# A nanobody against streptococcal SAG0995

A tyrosine in a loop near the amino terminus of SAG0995, a UPF0223 protein from Streptococcus, offers a binder both a ring to lean on and a backbone to pair with. Beside it, helices present hydrophobic and charged side chains. All structures and binding outcomes described here are computed, not measured.

Target: MISSNYSYPLDPSWNTEDITKVLRFLNQVEHAYENSIKVDDLLDSYKEFKKVVKSKAQEKQIDREFQRTSGYSTYQAVKAAQQQAKGFISLGR

Starting nanobody: QLQLVESGGGLVQAGGSMRLSCAASRNISRSLVGWHRQAPGKQRELVAKIARGFYAIADSVKGRFTISRDNTKNTVYLQMNSLKVEDTAVYYCAAFEVEDDEEYWGQGTQVTVSS

Structure prediction before any mutation:
Amino acid sequence: MISSNYSYPLDPSWNTEDITKVLRFLNQVEHAYENSIKVDDLLDSYKEFKKVVKSKAQEKQIDREFQRTSGYSTYQAVKAAQQQAKGFISLGR
Amino acid sequence: QLQLVESGGGLVQAGGSMRLSCAASRNISRSLVGWHRQAPGKQRELVAKIARGFYAIADSVKGRFTISRDNTKNTVYLQMNSLKVEDTAVYYCAAFEVEDDEEYWGQGTQVTVSS
């Protein structure tokens, strides 16, 4: 039977640039878990992500779906980067 | 250099189904991947796109086409159901590499829907 519910639909209001900002942030969170990443790079990508994903509700939906498929939390990554403020973070798995 | 190879096209009767594959030469799990099509004498149009676990389908094929991927095979799929003669076109796979700011295209695969 149909598997269209396997993934979450993109917000129909997002253009390619918007999708790229969201995707760049998610990729940086993945880097934080799988390798390490500069705090500034992660936070800069999060700032651009928030220009597209303005509501907390939408952000939580994206985080839930991302965590379901990757095992990584965008919330925890941003929190760790904000608490450290400088240098690199590595969250491990 | 990222290479994309489409496959799965061919002749199908109206009302039928077909599944296209876009095989990438390397990991595309972090890329924005889209299916486009171009019918004779018409402009190329986006059909569907996928970015990680998120997707969008063009209004013209919504409810009939779905997009998915298998990261273990570096492959993105377009499932086409309830095909119409108007779906006849060359279908192209494109991938945008966010880290490179580069867009890559496949050579295309012909889909012909006969009435």

The binder's CDR2 loop meets this tyrosine, target Tyr8, while CDR1 and CDR3 rest on the helical surface. Each step mutates the incumbent, the best design so far. Mutated residues always belong to the binder, and their contact partners to the target.

## Step 1: Y55T

In CDR2, Tyr55 lies against target Ser7, Tyr8 and Pro9 and forms backbone hydrogen bonds with Tyr8 and Leu10. For Y55T, the model predicts impaired binding. Threonine finds no lasting partner and the binder shifts, suggesting that the ring helps keep the two backbones aligned.

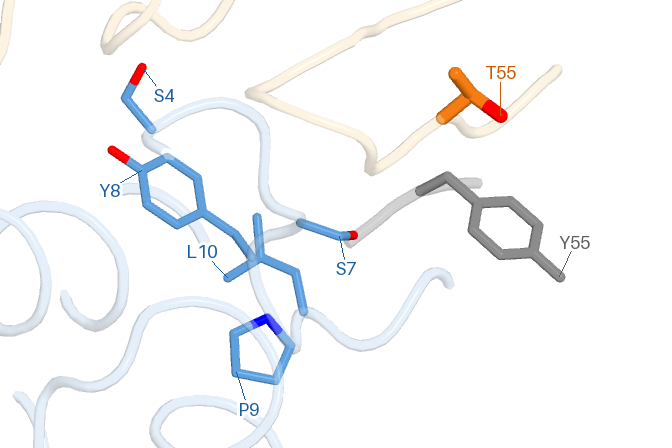
Y55T is shown with the old side chain gray, the new one orange, and target residues, including Tyr8 and Pro9, blue. Throughout, dashed lines are the polar contacts of just the one model drawn; the description keeps to bonds found in a majority of the models.

## Step 2: R30D and G53A

In CDR1, Arg30 contacts target Asn27 and forms salt bridges with Glu30 and Glu34; in CDR2, Gly53 pairs with the Tyr8 backbone. With R30D and G53A, binding is expected to fall far below the incumbent's. The variant cannot be placed reliably. Repulsion between aspartate and the glutamates is plausible, but alanine may also contribute.

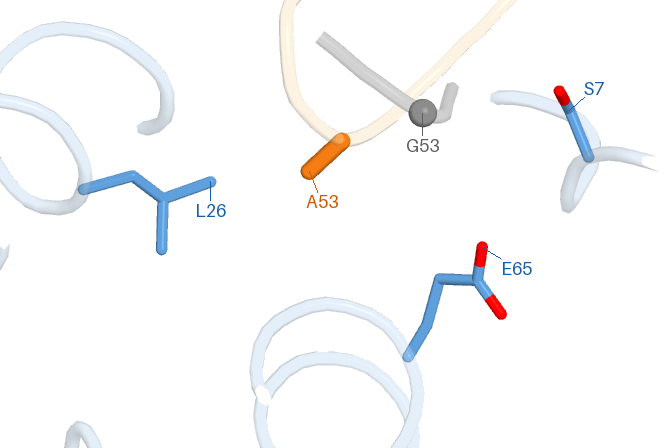
G53A is overlaid on the earlier pose, near target Ser7, Leu26 and Glu65.

## Step 3: F54M and E99M

Phe54 in CDR2 touches target Tyr8, Leu10, Ile62 and Glu65, while Glu99 in CDR3 hydrogen-bonds to His31. If F54M and E99M are made, the nanobody is predicted to bind better, and this variant becomes the incumbent.

Met54 settles among Tyr8, Leu10 and Trp14, and Met99 lies along Arg24, Asn27 and Gln28. Flexible, nonpolar methionine may follow these surfaces more closely, though neither mutation can be credited separately.

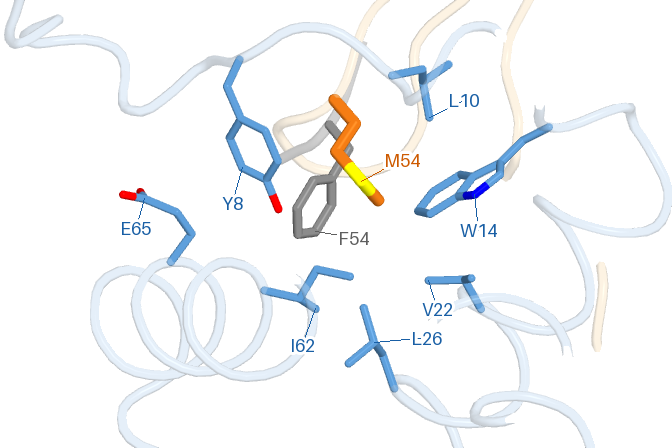
F54M appears among target residues including Tyr8, Leu10 and Trp14.

## Step 4: V98P

Val98 in CDR3 rests on target Thr20, Leu23 and Arg24, with a hydrogen bond from its backbone to Arg24. The model predicts impaired binding for V98P, so valine stays. Proline preserves that bond and the Leu23 contact but gives up the remaining packing, which may account for the decline here.

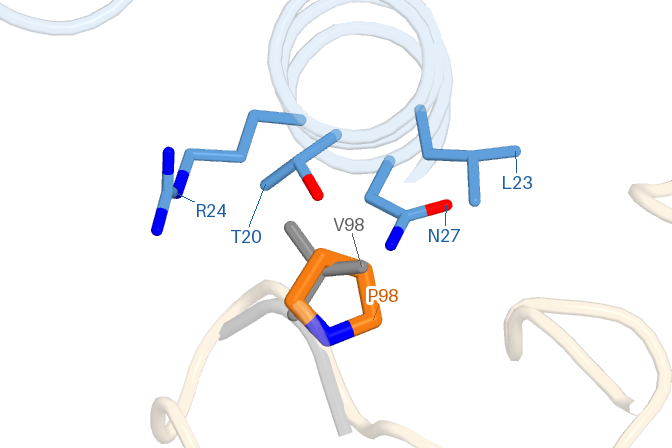
V98P faces target Thr20, Leu23 and Arg24.

## Step 5: A51L

Ala51 in CDR2 sets its methyl group against target Leu23. Once A51L is introduced, binding is expected to decrease sharply. Leucine still reaches Leu23, but binder Arg52 loses that contact and binder Arg30 leaves Asn27. The extra bulk probably props apart surfaces that alanine allows to meet.

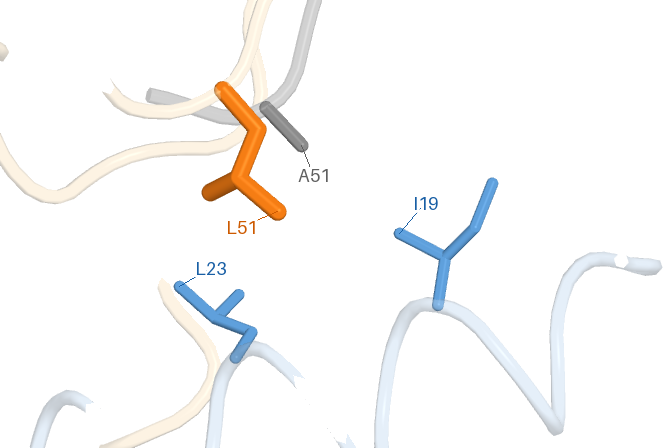
A51L is drawn beside target Ile19 and Leu23.

## Step 6: Y55V and V98W

Tyr55 follows the target loop from Ser7 to Leu10, and Val98 covers Thr20, Leu23 and Arg24. If Y55V and V98W are made, the nanobody is predicted to bind worse. It shifts, leaving Val55 grazing Pro12 and Trp98 farther along the helix, at Asn27, Gln28 and His31. The lost backbone pairing recalls step 1, although tryptophan's size may matter too.

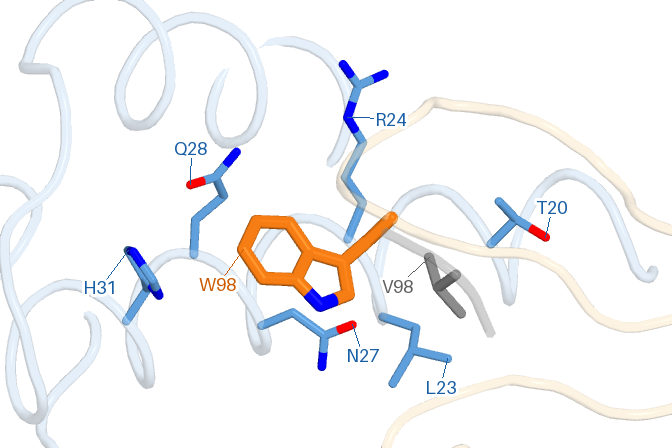
V98W is shown along the target helix from Thr20 to His31.

## Step 7: G53N

Gly53, having no side chain, meets target Tyr8 only backbone to backbone. The model predicts improved binding for G53N, which is carried forward. Asparagine retains the hydrogen bond and adds packing against Ser7 and Tyr8. It appears to fill available space beside the loop without disturbing the pairing.

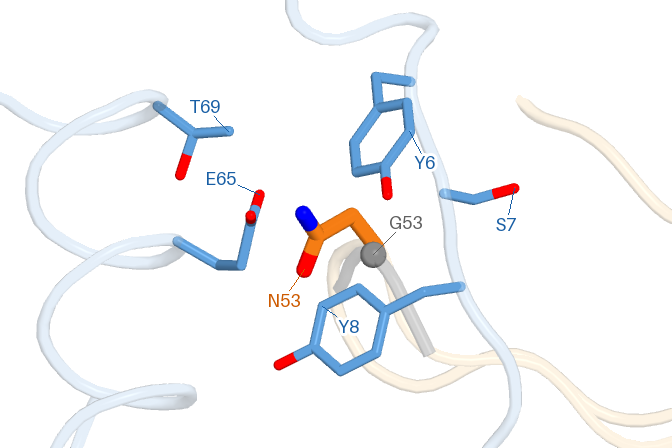
G53N sits near target Ser7, Tyr8, Glu65 and Thr69.

## Step 8: R30S and Y55V

Arg30 engages target Asn27, Glu30 and Glu34, while Tyr55 holds the Tyr8 loop. With R30S and Y55V, binding is expected to drop far below the incumbent's. The binder moves, Ser30 makes only glancing contacts, and Val55 merely brushes Pro12. Losing the salt bridges and loop pairing together probably loosens two separate anchors.

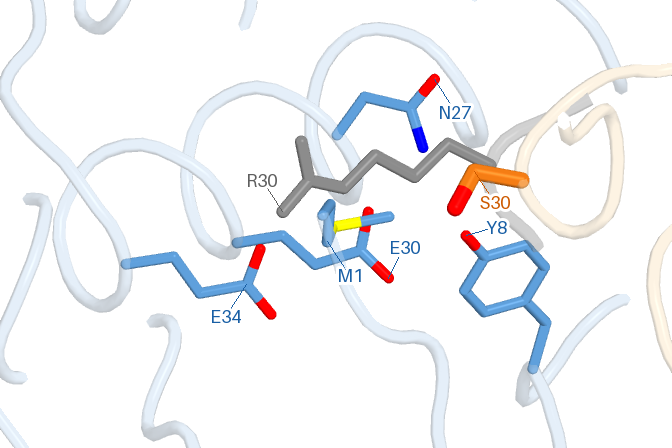
R30S is drawn with target Tyr8, Asn27, Glu30 and Glu34.

## Step 9: S31D and V98P

Ser31 in CDR1 skims target Leu23; Val98 now rests on Thr20 and Leu23 and bonds to Arg24. If S31D and V98P are made, the nanobody is predicted to bind about equally well, and the incumbent stands.

Asp31 remains peripheral, and Pro98 keeps Leu23 and the bond but loses Thr20. The contacts do not settle why proline is tolerated this time, since both the aspartate and the incumbent differ from step 4.

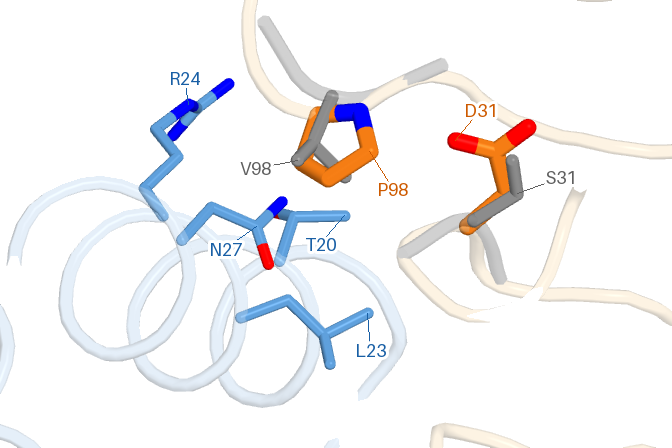
V98P and S31D appear with target Thr20, Leu23 and Arg24.

## Step 10: Y55T

Tyr55 still lines the target loop from Ser7 to Leu10, now alongside binder Asn53 and Met54. For Y55T in this setting, the model predicts severely impaired binding. Threonine scarcely reaches Pro12, the backbone bonds at this position vanish, and the binder shifts. Its new neighbours apparently cannot compensate for the missing ring.

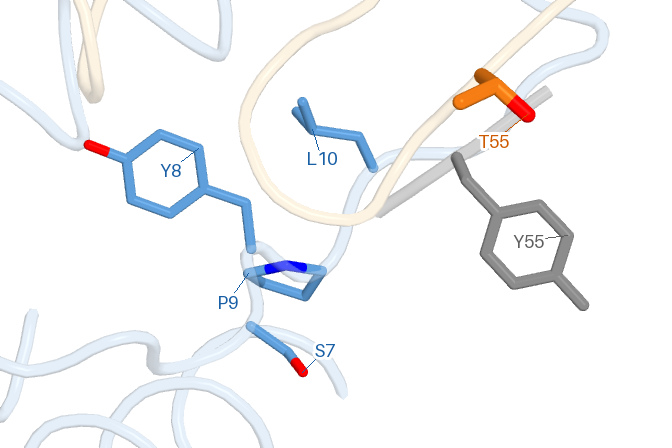
Y55T lies beside target Ser7, Tyr8, Pro9 and Leu10.

## Step 11: S29R and R30G

Ser29 in CDR1 has no stable partner, whereas Arg30 contacts target Asn27 and pairs with Glu30 and Glu34. Once S29R and R30G are introduced, binding is expected to increase, giving a new incumbent.

Arg29 takes over the salt bridges, while the Gly30 backbone keeps the bond to Asn27. Elsewhere, binder Asn53 gains Thr69 and a hydrogen bond to the Glu65 backbone, and binder Val98 regains its packing against Arg24. Supplying the charge from the adjacent position may let the whole interface seat more comfortably.

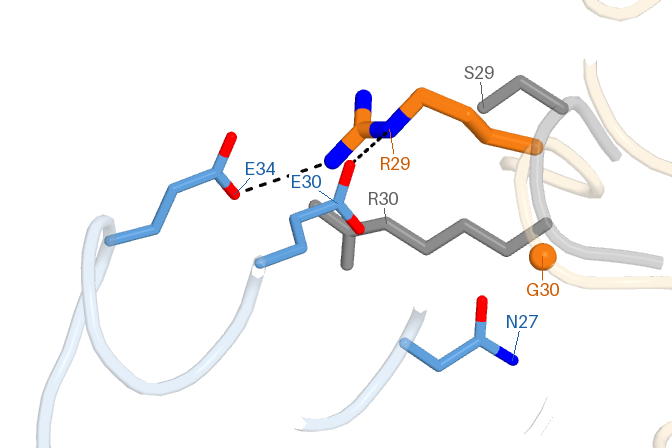
S29R and R30G face target Asn27, Glu30 and Glu34.

## Step 12: F96L and D101E

In CDR3, Phe96 leans on target Thr20, and Asp101 now forms a salt bridge with Arg24. If F96L and D101E are made, the nanobody is predicted to bind about as well, and neither is kept. Glu101 preserves the bridge, Leu96 only grazes Thr16 and Thr20, and binder Met99 loses Gln28. That packing may matter little, or glutamate may offset its loss.

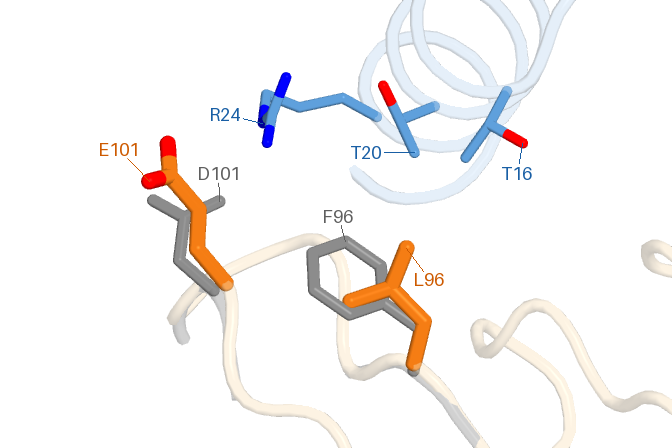
F96L and D101E are shown with target Thr16, Thr20 and Arg24.

## Step 13: N53W and A56W

Asn53 links target Tyr8 with Glu65 and Thr69, and Ala56 in CDR2 touches Leu10. The model predicts greatly impaired binding for N53W with A56W. No dependable arrangement emerges. One or both tryptophans may be too large for a stretch where the backbones approach so closely.

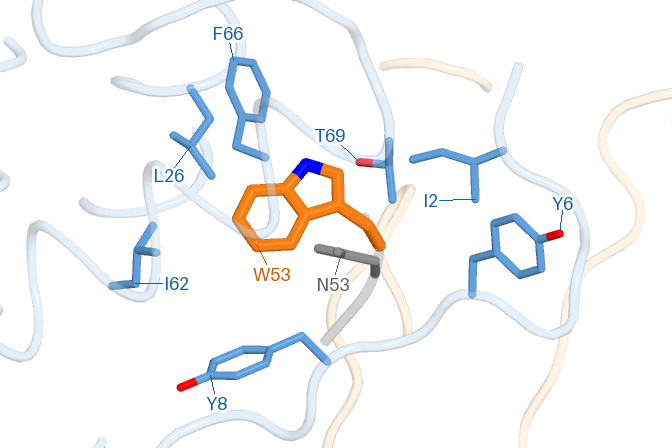
N53W is overlaid on the earlier pose, near target Tyr8, Phe66 and Thr69.

## Step 14: R29Y and M54F

Arg29 pairs with target Glu30 and Glu34, and Met54 nestles among Tyr8, Leu10 and Trp14. With R29Y and M54F, binding is expected to decrease steeply. Tyr29 hydrogen-bonds to Asn5 instead, Phe54 leaves Trp14 for Asp11, Pro12 and Ile19, and binder Asn53 loses its bond to Glu65. The missing charge is a likely cause, though the rearranged CDR2 contacts may share the blame.

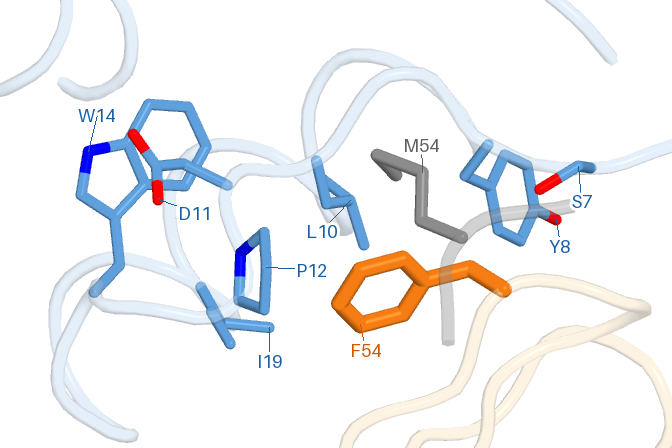
M54F appears among target residues including Tyr8, Leu10, Trp14 and Ile19.

## Step 15: L32S and Y55F

Leu32 in CDR1 covers target Ile19, while Tyr55 runs along the Tyr8 loop. If L32S and Y55F are made, the nanobody is predicted to bind worse. Phenylalanine reproduces tyrosine's contacts, but Ser32 abandons Ile19, and binder Lys49 and Phe96 lose Leu10 and Thr20, respectively. This points toward the loss of leucine without isolating it.

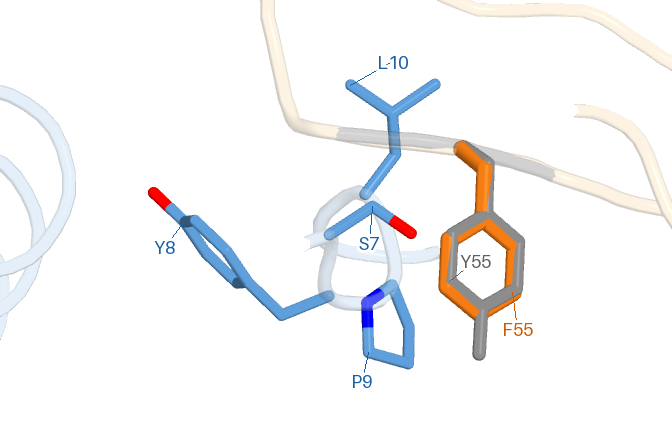
Y55F is drawn against target Ser7, Tyr8, Pro9 and Leu10.

## Step 16: L32H and A56T

Leu32 and Ala56 make nonpolar contacts with target Ile19 and Leu10, respectively. For L32H with A56T, the model predicts severely impaired binding. The binder's placement becomes uncertain, so new contacts cannot be assigned. Polar groups may be costly to bury against side chains that offer no hydrogen bonds in return.

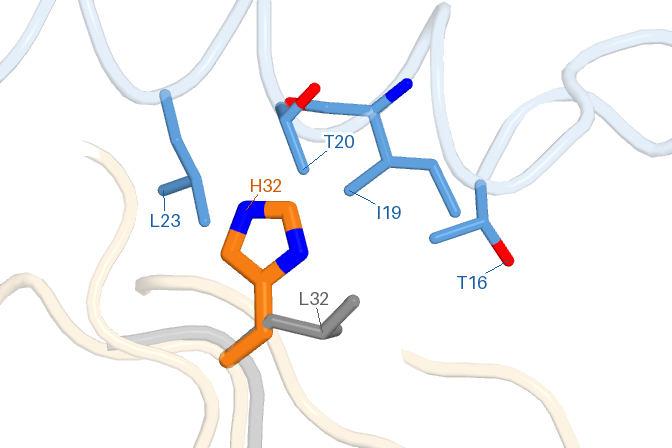
L32H is overlaid on the earlier pose, near target Ile19, Thr20 and Leu23.

## Step 17: A51W and D101E

Ala51 abuts target Leu23, and Asp101 pairs with Arg24. Once A51W and D101E are introduced, binding is expected to fall far below the incumbent's. Glu101 keeps the bridge and Trp51 reaches Leu23, Leu26 and Asn27, but the binder shifts, its Gly30 losing Asn27 and its Arg52 losing Leu23. As in step 5, bulk at position 51 seems to displace its neighbours.

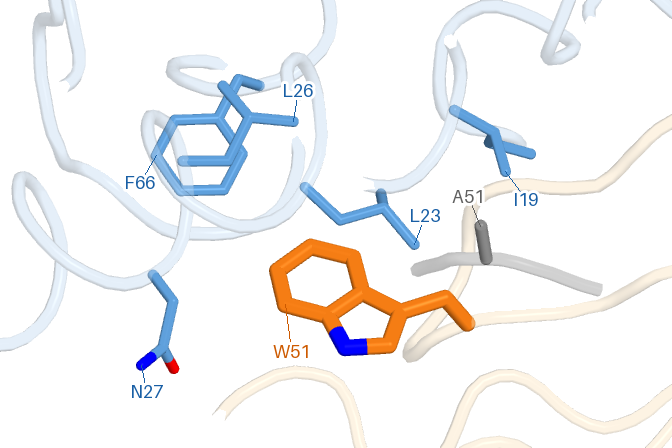
A51W is shown with target Leu23, Leu26, Asn27 and Phe66.

## The final design: S29R, R30G, G53N, F54M and E99M

The best design is the incumbent from step 11, which also carries the mutations of steps 3 and 7. It is predicted to bind far better than the starting nanobody, and its interface is modelled with confidence.

Final sequence: QLQLVESGGGLVQAGGSMRLSCAASRNIRGSLVGWHRQAPGKQRELVAKIARNMYAIADSVKGRFTISRDNTKNTVYLQMNSLKVEDTAVYYCAAFEVMDDEEYWGQGTQVTVSS

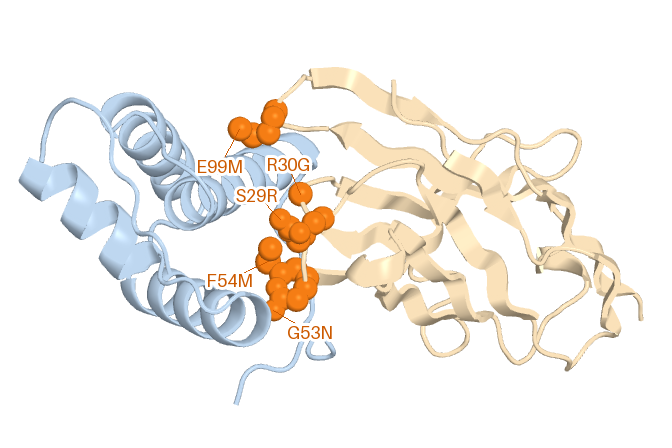
The final complex shows the target in pale blue, the binder in pale orange and the mutated side chains as orange spheres.

## What the target wants

The predictions favor a CDR2 that pairs its backbone with target Tyr8 and Leu10, supported by asparagine at binder position 53, methionine at 54 and an aromatic ring at 55, where tyrosine is best supported. Target Glu30 and Glu34 call for a CDR1 arginine, preferably at 29 with glycine at 30. Binder Arg52 also reaches Glu30, though no step tests it.

Along the helix, the favored binder places nonpolar leucine at 32, valine at 98 and methionine at 99, with an acidic residue at 101 facing target Arg24.

The predictions argue most directly against bulk at 51 and small branched residues at 55. Paired mutations also caution against removing the CDR1 charge, making 32 polar, enlarging 56 or putting tryptophan at 53.